Substitutions in a nanobody designed against a bacterial thioesterase

The target is a bacterial thioesterase, with the sequence: MSYADTDPAGILYYATWFPRMEALQTEWLLLNGFRQDTLLERFGWWTVSRATHCDYLQAARLFEEITIELRVGEIGNCSVRFDFQMWRRSDQTLVATASNWLVTVSPDQKAIRLPEVFLTFLESGAAQ

The starting nanobody, numbered sequentially along its chain, is: QVQLVESGGGLVQAGGSLRLSCAASGFTVSNNVMGWYRQAPGKQRELVAAINAFGSTNYGDSVKGRFTISRGNAKNTVYLQMNSLSVEDTAVYYCARSNVFVTELPPHIEYDYWGQGTQVTVSS

Co-folded model of the target and the binder:
């Protein structure tokens, strides 16, 4: 974490989780064959973020080590919600939760039903 | 359906080695946190080893340096190589899957699927 990730009191307060969440989500999708920059060429569709939501439960301080956990949440018709939990490593306190909604789109940028290959992957990783 | 099937357990002499396998179906091993746990009679289930999608590992204190977790992605299988076994390693060993994705393994993680277990018995 850097000074830019905290407010003047050294507390990690702003939307500093969003880049880390996006990186983790992107890496997970990449490892599963859904590399963002190749989706259109390989499959004829891609994903866009529709909404992101974060709840700050505890202050996180500068230089604290935070673990981010990602799970597949609700699977909709054209969208999927990815759920995140941010845990402080030192005492295993949940300091934040977040969600990011992804929508699949066609080349003309219209929402489409989740493609079967993507839906099958999401269902294999969904929380029970 | 998620399924985890352990194999490779059995009887082994103290000082010996054994390799456990956990064949997985219904999900991709390399995209998940996978763990090995064990439970001896009258004791609580304890962490043996865990591995995440990046290959980062975590080991229980009593097995560090002797056991190695690995995975065979082509076979969708997780392995536990157990070396320098002692009678204290006698237990039922369980394979487990967590549906969380993490870059660094925390000391504690929730697992949502467990195998039926395989018995390892170390004789003196």
């Amino acid at each position: 974490m850097s000074y830019a990730d905290t407010d003047p009191a050294g507390i990690l307060y702003y939307a500093t989780w969003f880049p880390r969440m996006e990186a983790l989500q992107t890496e997970w999708l990449l490892l599963n064959g859904f590399r963002q920059d190749t989706l259109l060429e390989r499959f004829g569709w891609w994903t866009v973020s529709r909404a992101t939501h974060c709840d700050y439960l505890q202050a996180a301080r500068l230089f604290e080590e935070i673990t981010i956990e990602l799970r597949v949440g609700e699977i909709g018709n054209c969208s999927v919600r990815f759920d995140f939990q941010m845990w402080r490593r030192s005492d295993q306190t949940l300091v934040a939760t977040a969600s990011n909604w992804l929508v699949t789109v066609s080349p003309d940028q219209k929402a489409i039903r989740l493609p079967e290959v993507f839906l099958t992957f999401l269902e294999s990783g969904a929380a029970q | 359906q998620v399924q985890l099937v352990e194999s490779g357990g059995g009887l082994v002499q103290a000082g010996g080695s054994l390799r456990l396998s956990c064949a997985a179906s219904g999900f991709t091993v390399s995209n998940n946190v996978m763990g090995w746990y064990r439970q001896a009679p009258g004791k609580q289930r304890e962490l043996v080893a865990a591995i995440n999608a990046f290959g980062s590992t975590n080991y229980g204190d009593s097995v560090k340096g002797r056991f190695t977790i690995s995975r065979g992605n082509a076979k969708n299988t997780v392995y536990l190589q157990m070396n320098s076994l002692s009678v204290e390693d006698t237990a039922v060993y369980y394979c487990a899957r967590s549906n969380v994705f993490v870059t660094e393994l925390p000391p504690h993680i929730e697992y949502d699927y467990w195998g039926q277990g395989t018995q390892v018995t170390v004789s003196s």

All structures and outcomes described here are predictions from a structural model, and none has been measured.

The first variant carries Val100Leu in the nanobody's CDR3, where the valine rests against target Arg71. Relative to the starting design, which serves as the reference, the substitution is predicted to weaken binding. The variant has no reliable bound position, so it is only an inference that the longer leucine fits poorly beside Arg71.

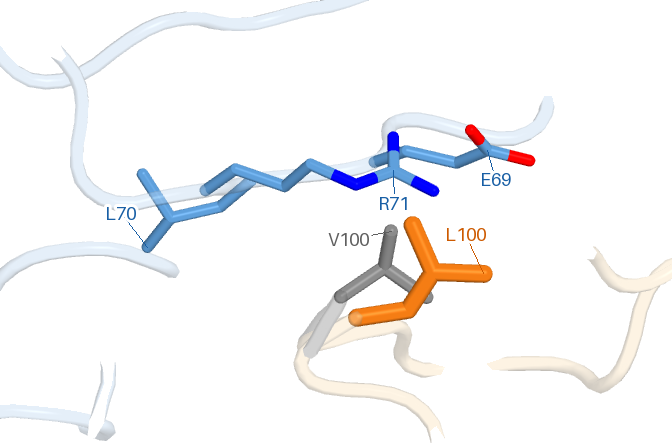
Val100Leu beside target Glu69, Leu70 and Arg71, with the old side chain gray, the new one orange and target residues blue. Only one of the repeated predictions is pictured each time, with dashes for its possible hydrogen bonds; the text follows the consensus of the predictions, so the two can differ.

Asn99Gly+Phe101Gly removes two CDR3 side chains. Asn99 only grazes the target, whereas Phe101 lies against target Leu24, Glu27, Trp28, Leu31 and Leu70 and shares a backbone hydrogen bond with Leu70. Weaker binding is predicted, and the nanobody cannot be placed with confidence. Lost hydrophobic contact and a more flexible loop could both contribute.

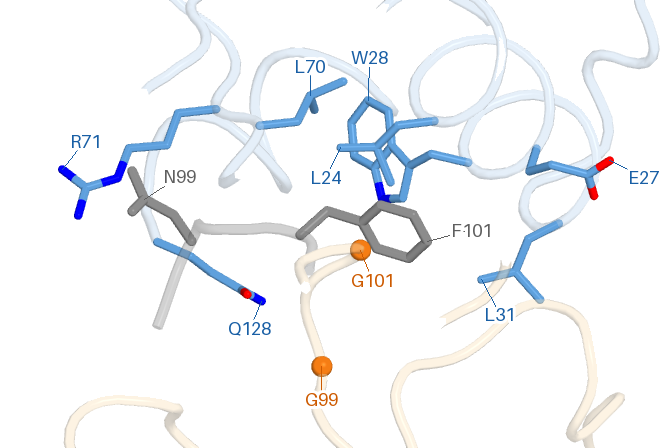
Asn99Gly+Phe101Gly near target Leu24, Trp28, Leu31, Leu70 and Arg71.

Leu105Arg replaces a CDR3 leucine that lightly contacts target Arg89. It is predicted to weaken binding. No dependable complex emerges, although repulsion between the two positively charged arginines is a plausible cause.

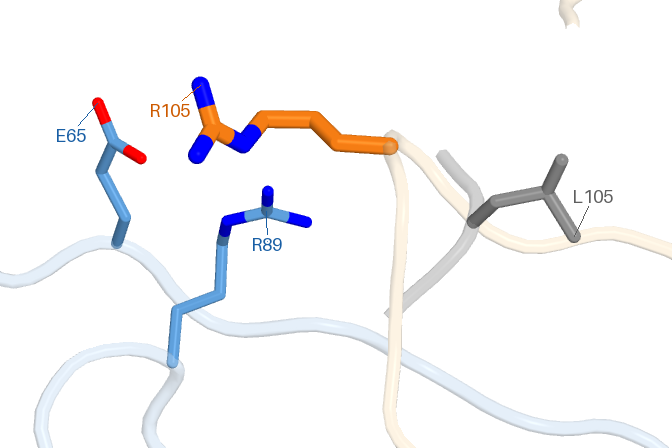
Leu105Arg, laid onto the reference pose, near target Glu65 and Arg89.

Val102Tyr+Thr103Val changes a CDR3 valine that sits against target Glu69 and a threonine that just reaches target Leu24. The pair weakens predicted binding and leaves the bound position uncertain. Tyrosine may be too bulky here, but its effect cannot be separated from the loss of the threonine hydroxyl.

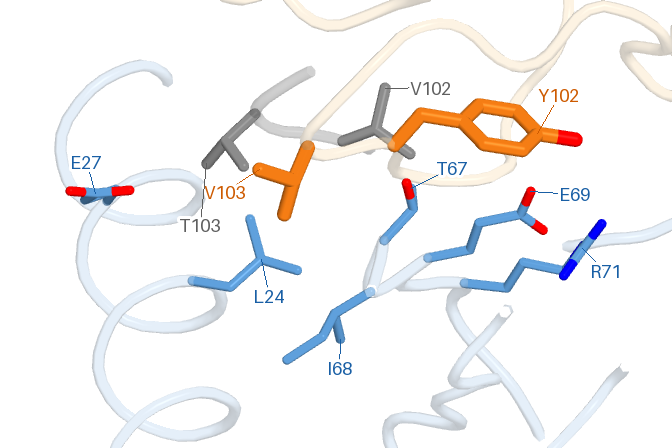
Val102Tyr+Thr103Val, laid onto the reference pose, near target Leu24, Glu27, Glu69 and Arg71.

Arg97Glu+Phe101Leu reverses a CDR3 charge at the fringe of target Ser124 and Gly125, and shrinks the side chain facing the hydrophobic patch around target Trp28 and Leu70. Binding is predicted to weaken. Without a trustworthy pose, the contacts cannot show which substitution is responsible.

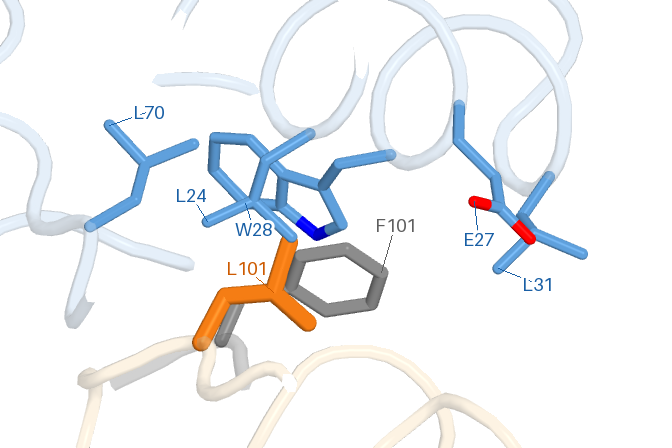
Phe101Leu with target Leu24, Glu27, Trp28, Leu31 and Leu70.

Further along CDR3, Pro107His+His108Thr alters two residues that only brush target Gln92. Predicted binding is about the same, and the reference is retained. His107 now meets target Thr67 and Trp87 and hydrogen-bonds to Glu69, while Thr108 stays at the periphery. The added contacts may be offset by the loss of proline's rigidity.

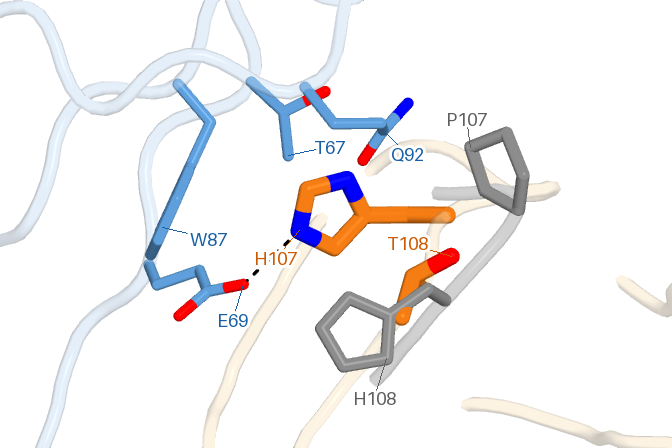
Pro107His+His108Thr with target Thr67, Glu69, Trp87 and Gln92.

Phe54Val+Phe101Asn replaces two aromatic rings, one in CDR2 against target Glu27 and the other in CDR3 on the hydrophobic patch. The variant is predicted to bind more weakly and has no well-defined pose. A polar amide probably suits the target's leucines and tryptophan poorly, though the smaller side chain at position 54 may also matter.

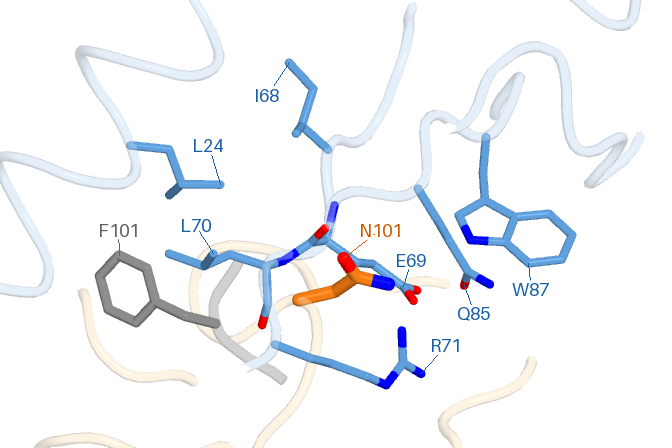
Phe101Asn, laid onto the reference pose, with target Leu24, Ile68, Glu69, Leu70 and Arg71.

Thr103Pro+Pro106Thr moves a proline within CDR3, changing residues in marginal contact with target Leu24 and Glu69, respectively. This leaves predicted binding essentially unchanged, so the starting design remains the reference. Pro103 settles against target Leu24, nanobody Pro107 meets Gln92, and nanobody His108 engages Glu69 and Trp87. Meanwhile nanobody Val100 loses its contact with target Arg71, and the gains and losses appear to cancel.

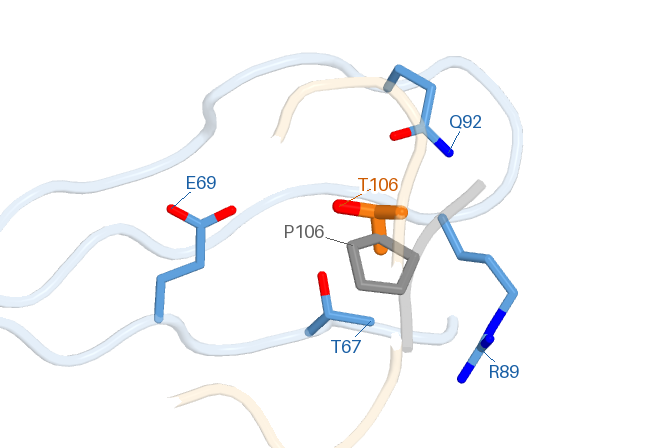
Pro106Thr near target Thr67, Glu69, Arg89 and Gln92.

Phe101Val changes only the CDR3 ring that spans target Leu24, Glu27, Trp28, Leu31 and Leu70. It is predicted to strengthen binding greatly, and the variant becomes the reference. Valine keeps the contacts with Leu24, Trp28 and Leu70, including the backbone hydrogen bond to Leu70. In CDR1, Thr28 gains hydrogen bonds to target Ser124, and Asn31 trades its contacts with target Asn32 for a backbone hydrogen bond to Trp28.

A compact, beta-branched hydrophobic residue favors an extended backbone, which may suit pairing with the target strand while letting CDR1 seat differently. Glycine, leucine and asparagine all lack that branching, although each was tested alongside another substitution.

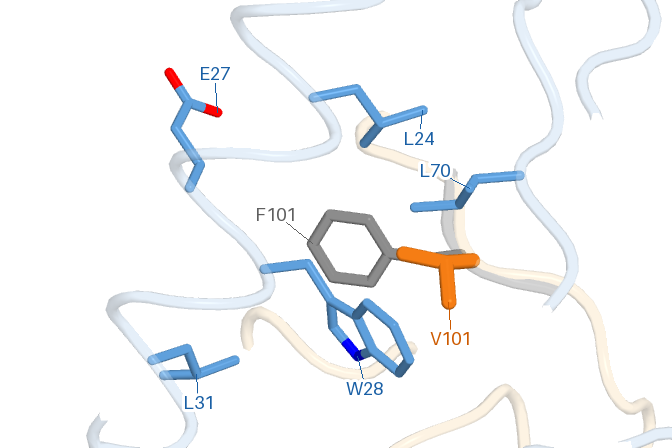
Phe101Val with target Leu24, Glu27, Trp28, Leu31 and Leu70.

Pro106Ser+Tyr113Lys alters two CDR3 residues that make only light contact in this reference, the proline with target Thr67 and Arg89 and the tyrosine with target Ala127 and Gln128. Stronger binding is predicted, and both substitutions join Val101 in the reference. Lys113 lies against Gln128, while Ser106 remains peripheral. Nanobody Val2 forms a backbone hydrogen bond with target Gln128, Glu104 a salt bridge with target Arg89, and His108 a hydrogen bond to target Glu69. Nanobody Leu105 and Pro107 lose their contacts with Arg89. Lysine may accommodate the end of the target chain, and serine may let the loop adjust, but neither effect is isolated.

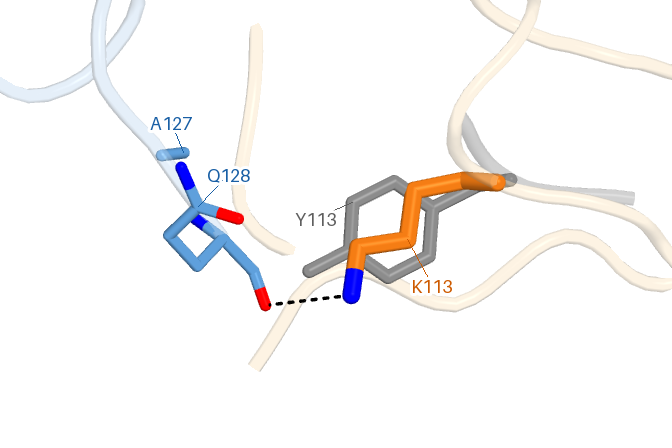
Tyr113Lys beside target Ala127 and Gln128.

Val101Phe restores the original ring where valine now contacts target Trp28 and Leu70. The reversal is predicted to weaken binding sharply. Phenylalanine keeps the backbone bond and also reaches target Leu24 and Leu31, but nanobody Asn31 returns to target Asn32, and Val2 loses its hold on target Ala127 and Gln128. The larger side chain thus seems to gain local contact at the expense of the fit elsewhere.

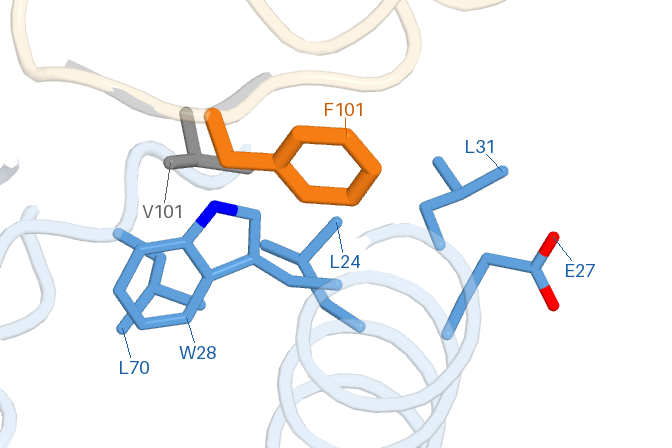
Val101Phe with target Leu24, Glu27, Trp28, Leu31 and Leu70.

Phe54Gly removes the CDR2 ring, which in the current reference covers target Leu24, Glu27, Trp28 and Leu31. Predicted binding is far weaker, and no reliable pose remains. Phe54 occupies much of the helical surface that Phe101 contacted in the starting design, and glycine presumably leaves this largely hydrophobic surface uncovered.

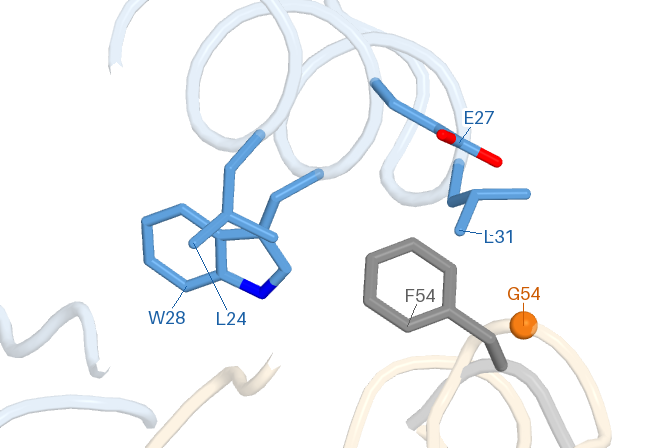
Phe54Gly with target Leu24, Glu27, Trp28 and Leu31.

Asn99Thr replaces a CDR3 amide that now lies against target Arg71 and hydrogen-bonds to it. The substitution is predicted to weaken binding. Threonine contacts target Gly125 instead, and although nanobody Val101 gains contact with target Leu24, the backbone hydrogen bonds made by nanobody Val2, Thr28 and Asn31 are lost. Threonine is also polar, but probably lacks the reach and geometry to engage Arg71.

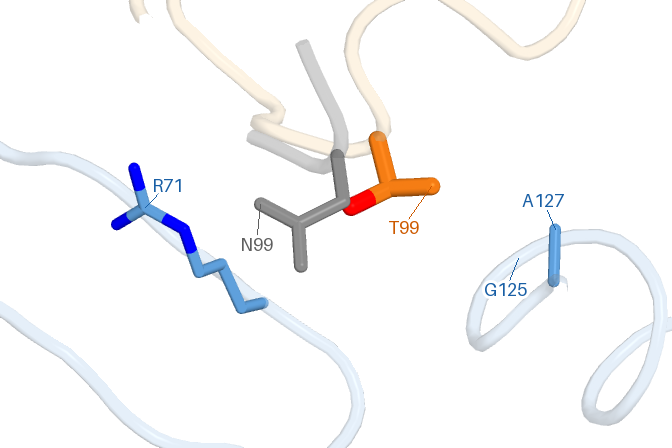
Asn99Thr near target Arg71, Gly125 and Ala127.

Phe27Tyr+Ala53Tyr changes a CDR1 residue that skims target Ser124 and Ala127 and a CDR2 residue at the edge of target Trp28 and Leu31. Together they are predicted to weaken binding greatly. Tyr27 and nanobody Ser30 now contact Ser124, and Tyr53 lies against target Leu31 and Asn32, hydrogen-bonding to the latter. However, nanobody Val2 and Asn31 lose their backbone bonds to the target. Added bulk may shift the nanobody, though the contribution of each tyrosine is unknown.

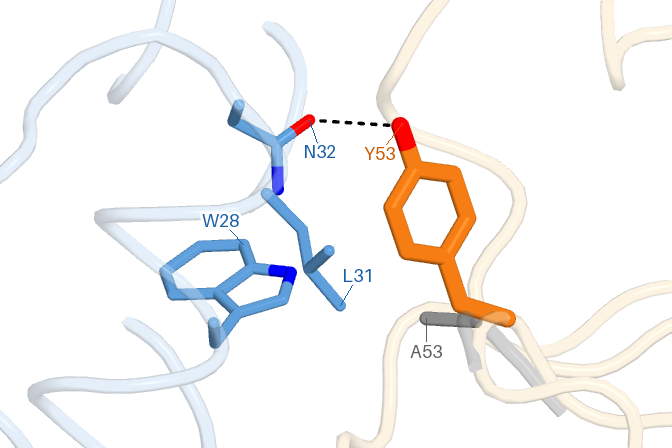
Ala53Tyr beside target Trp28, Leu31 and Asn32.

Glu104Trp replaces the CDR3 glutamate that contacts target Thr67 and forms a salt bridge with Arg89. Much weaker binding is predicted. Tryptophan instead meets target Tyr3, and nanobody His108 loses its backbone hydrogen bond to target Gln92. The new aromatic contact apparently does not compensate for the lost charge pair.

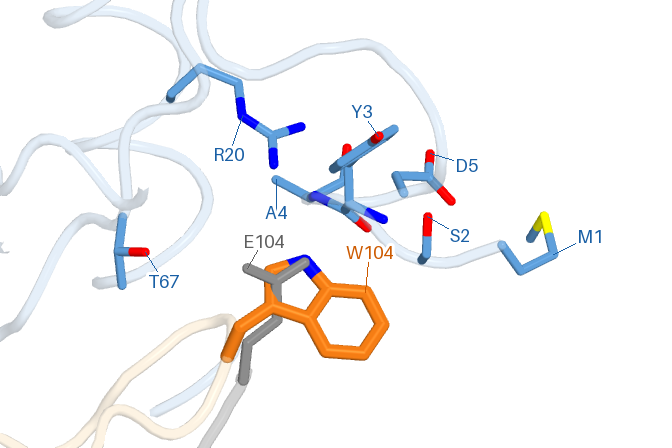
Glu104Trp with target Met1 to Asp5, Arg20 and Thr67.

Asn99Leu puts a nonpolar side chain of similar size in place of the amide bonded to target Arg71. It is predicted to weaken binding severely, and the complex cannot be modelled with confidence. Leucine's side chain cannot accept a hydrogen bond, so this result and the threonine variant together suggest that the position needs both polarity and suitable reach.

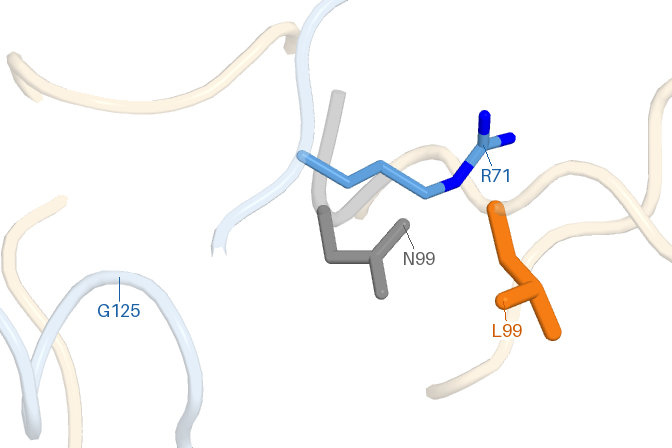
Asn99Leu, laid onto the reference pose, near target Arg71 and Gly125.

The best design overall is Phe101Val+Pro106Ser+Tyr113Lys, which is predicted to bind far more strongly than the starting nanobody, with moderate confidence in the modelled interface. Its sequence is: QVQLVESGGGLVQAGGSLRLSCAASGFTVSNNVMGWYRQAPGKQRELVAAINAFGSTNYGDSVKGRFTISRGNAKNTVYLQMNSLSVEDTAVYYCARSNVVVTELSPHIEYDKWGQGTQVTVSS

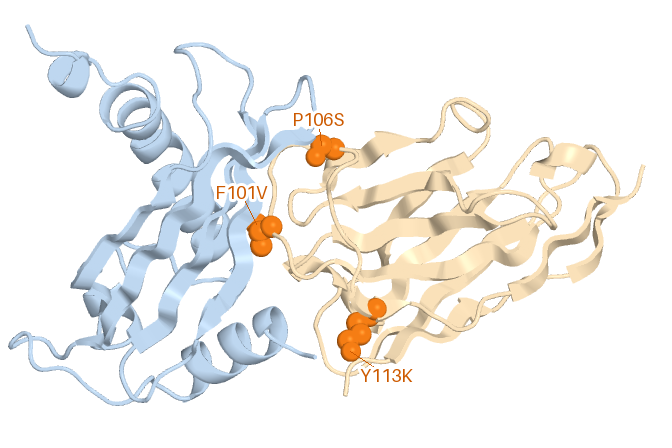
The final complex, with the target pale blue, the nanobody pale orange and the side chains that differ from the start as orange spheres.

The predictions favor a binder that covers the target's hydrophobic patch with a large aromatic residue at position 54 and a small beta-branched one at position 101, whose backbone pairs with target Leu70. The flanking Val100 and Val102 lie along the same target strand. Around this core, the preferred side chains are an amide at position 99 for target Arg71 and an acid at position 104 for target Arg89. Nanobody His108 also engages target Glu69, Trp87 and Gln92, though its role is not tested alone. At the other edge, nanobody Thr28 and Asn31 bond to target Ser124, while Val2, Arg97 and Lys113 hold the end of the target chain.

The same predictions disfavor phenylalanine at position 101, glycine at 54, threonine or leucine at 99 and tryptophan at 104, as well as leucine at 100 and arginine at 105 in the starting design. They also argue against added bulk that gains local contacts while displacing the backbone hydrogen bonds of CDR1 and the nanobody's N-terminus.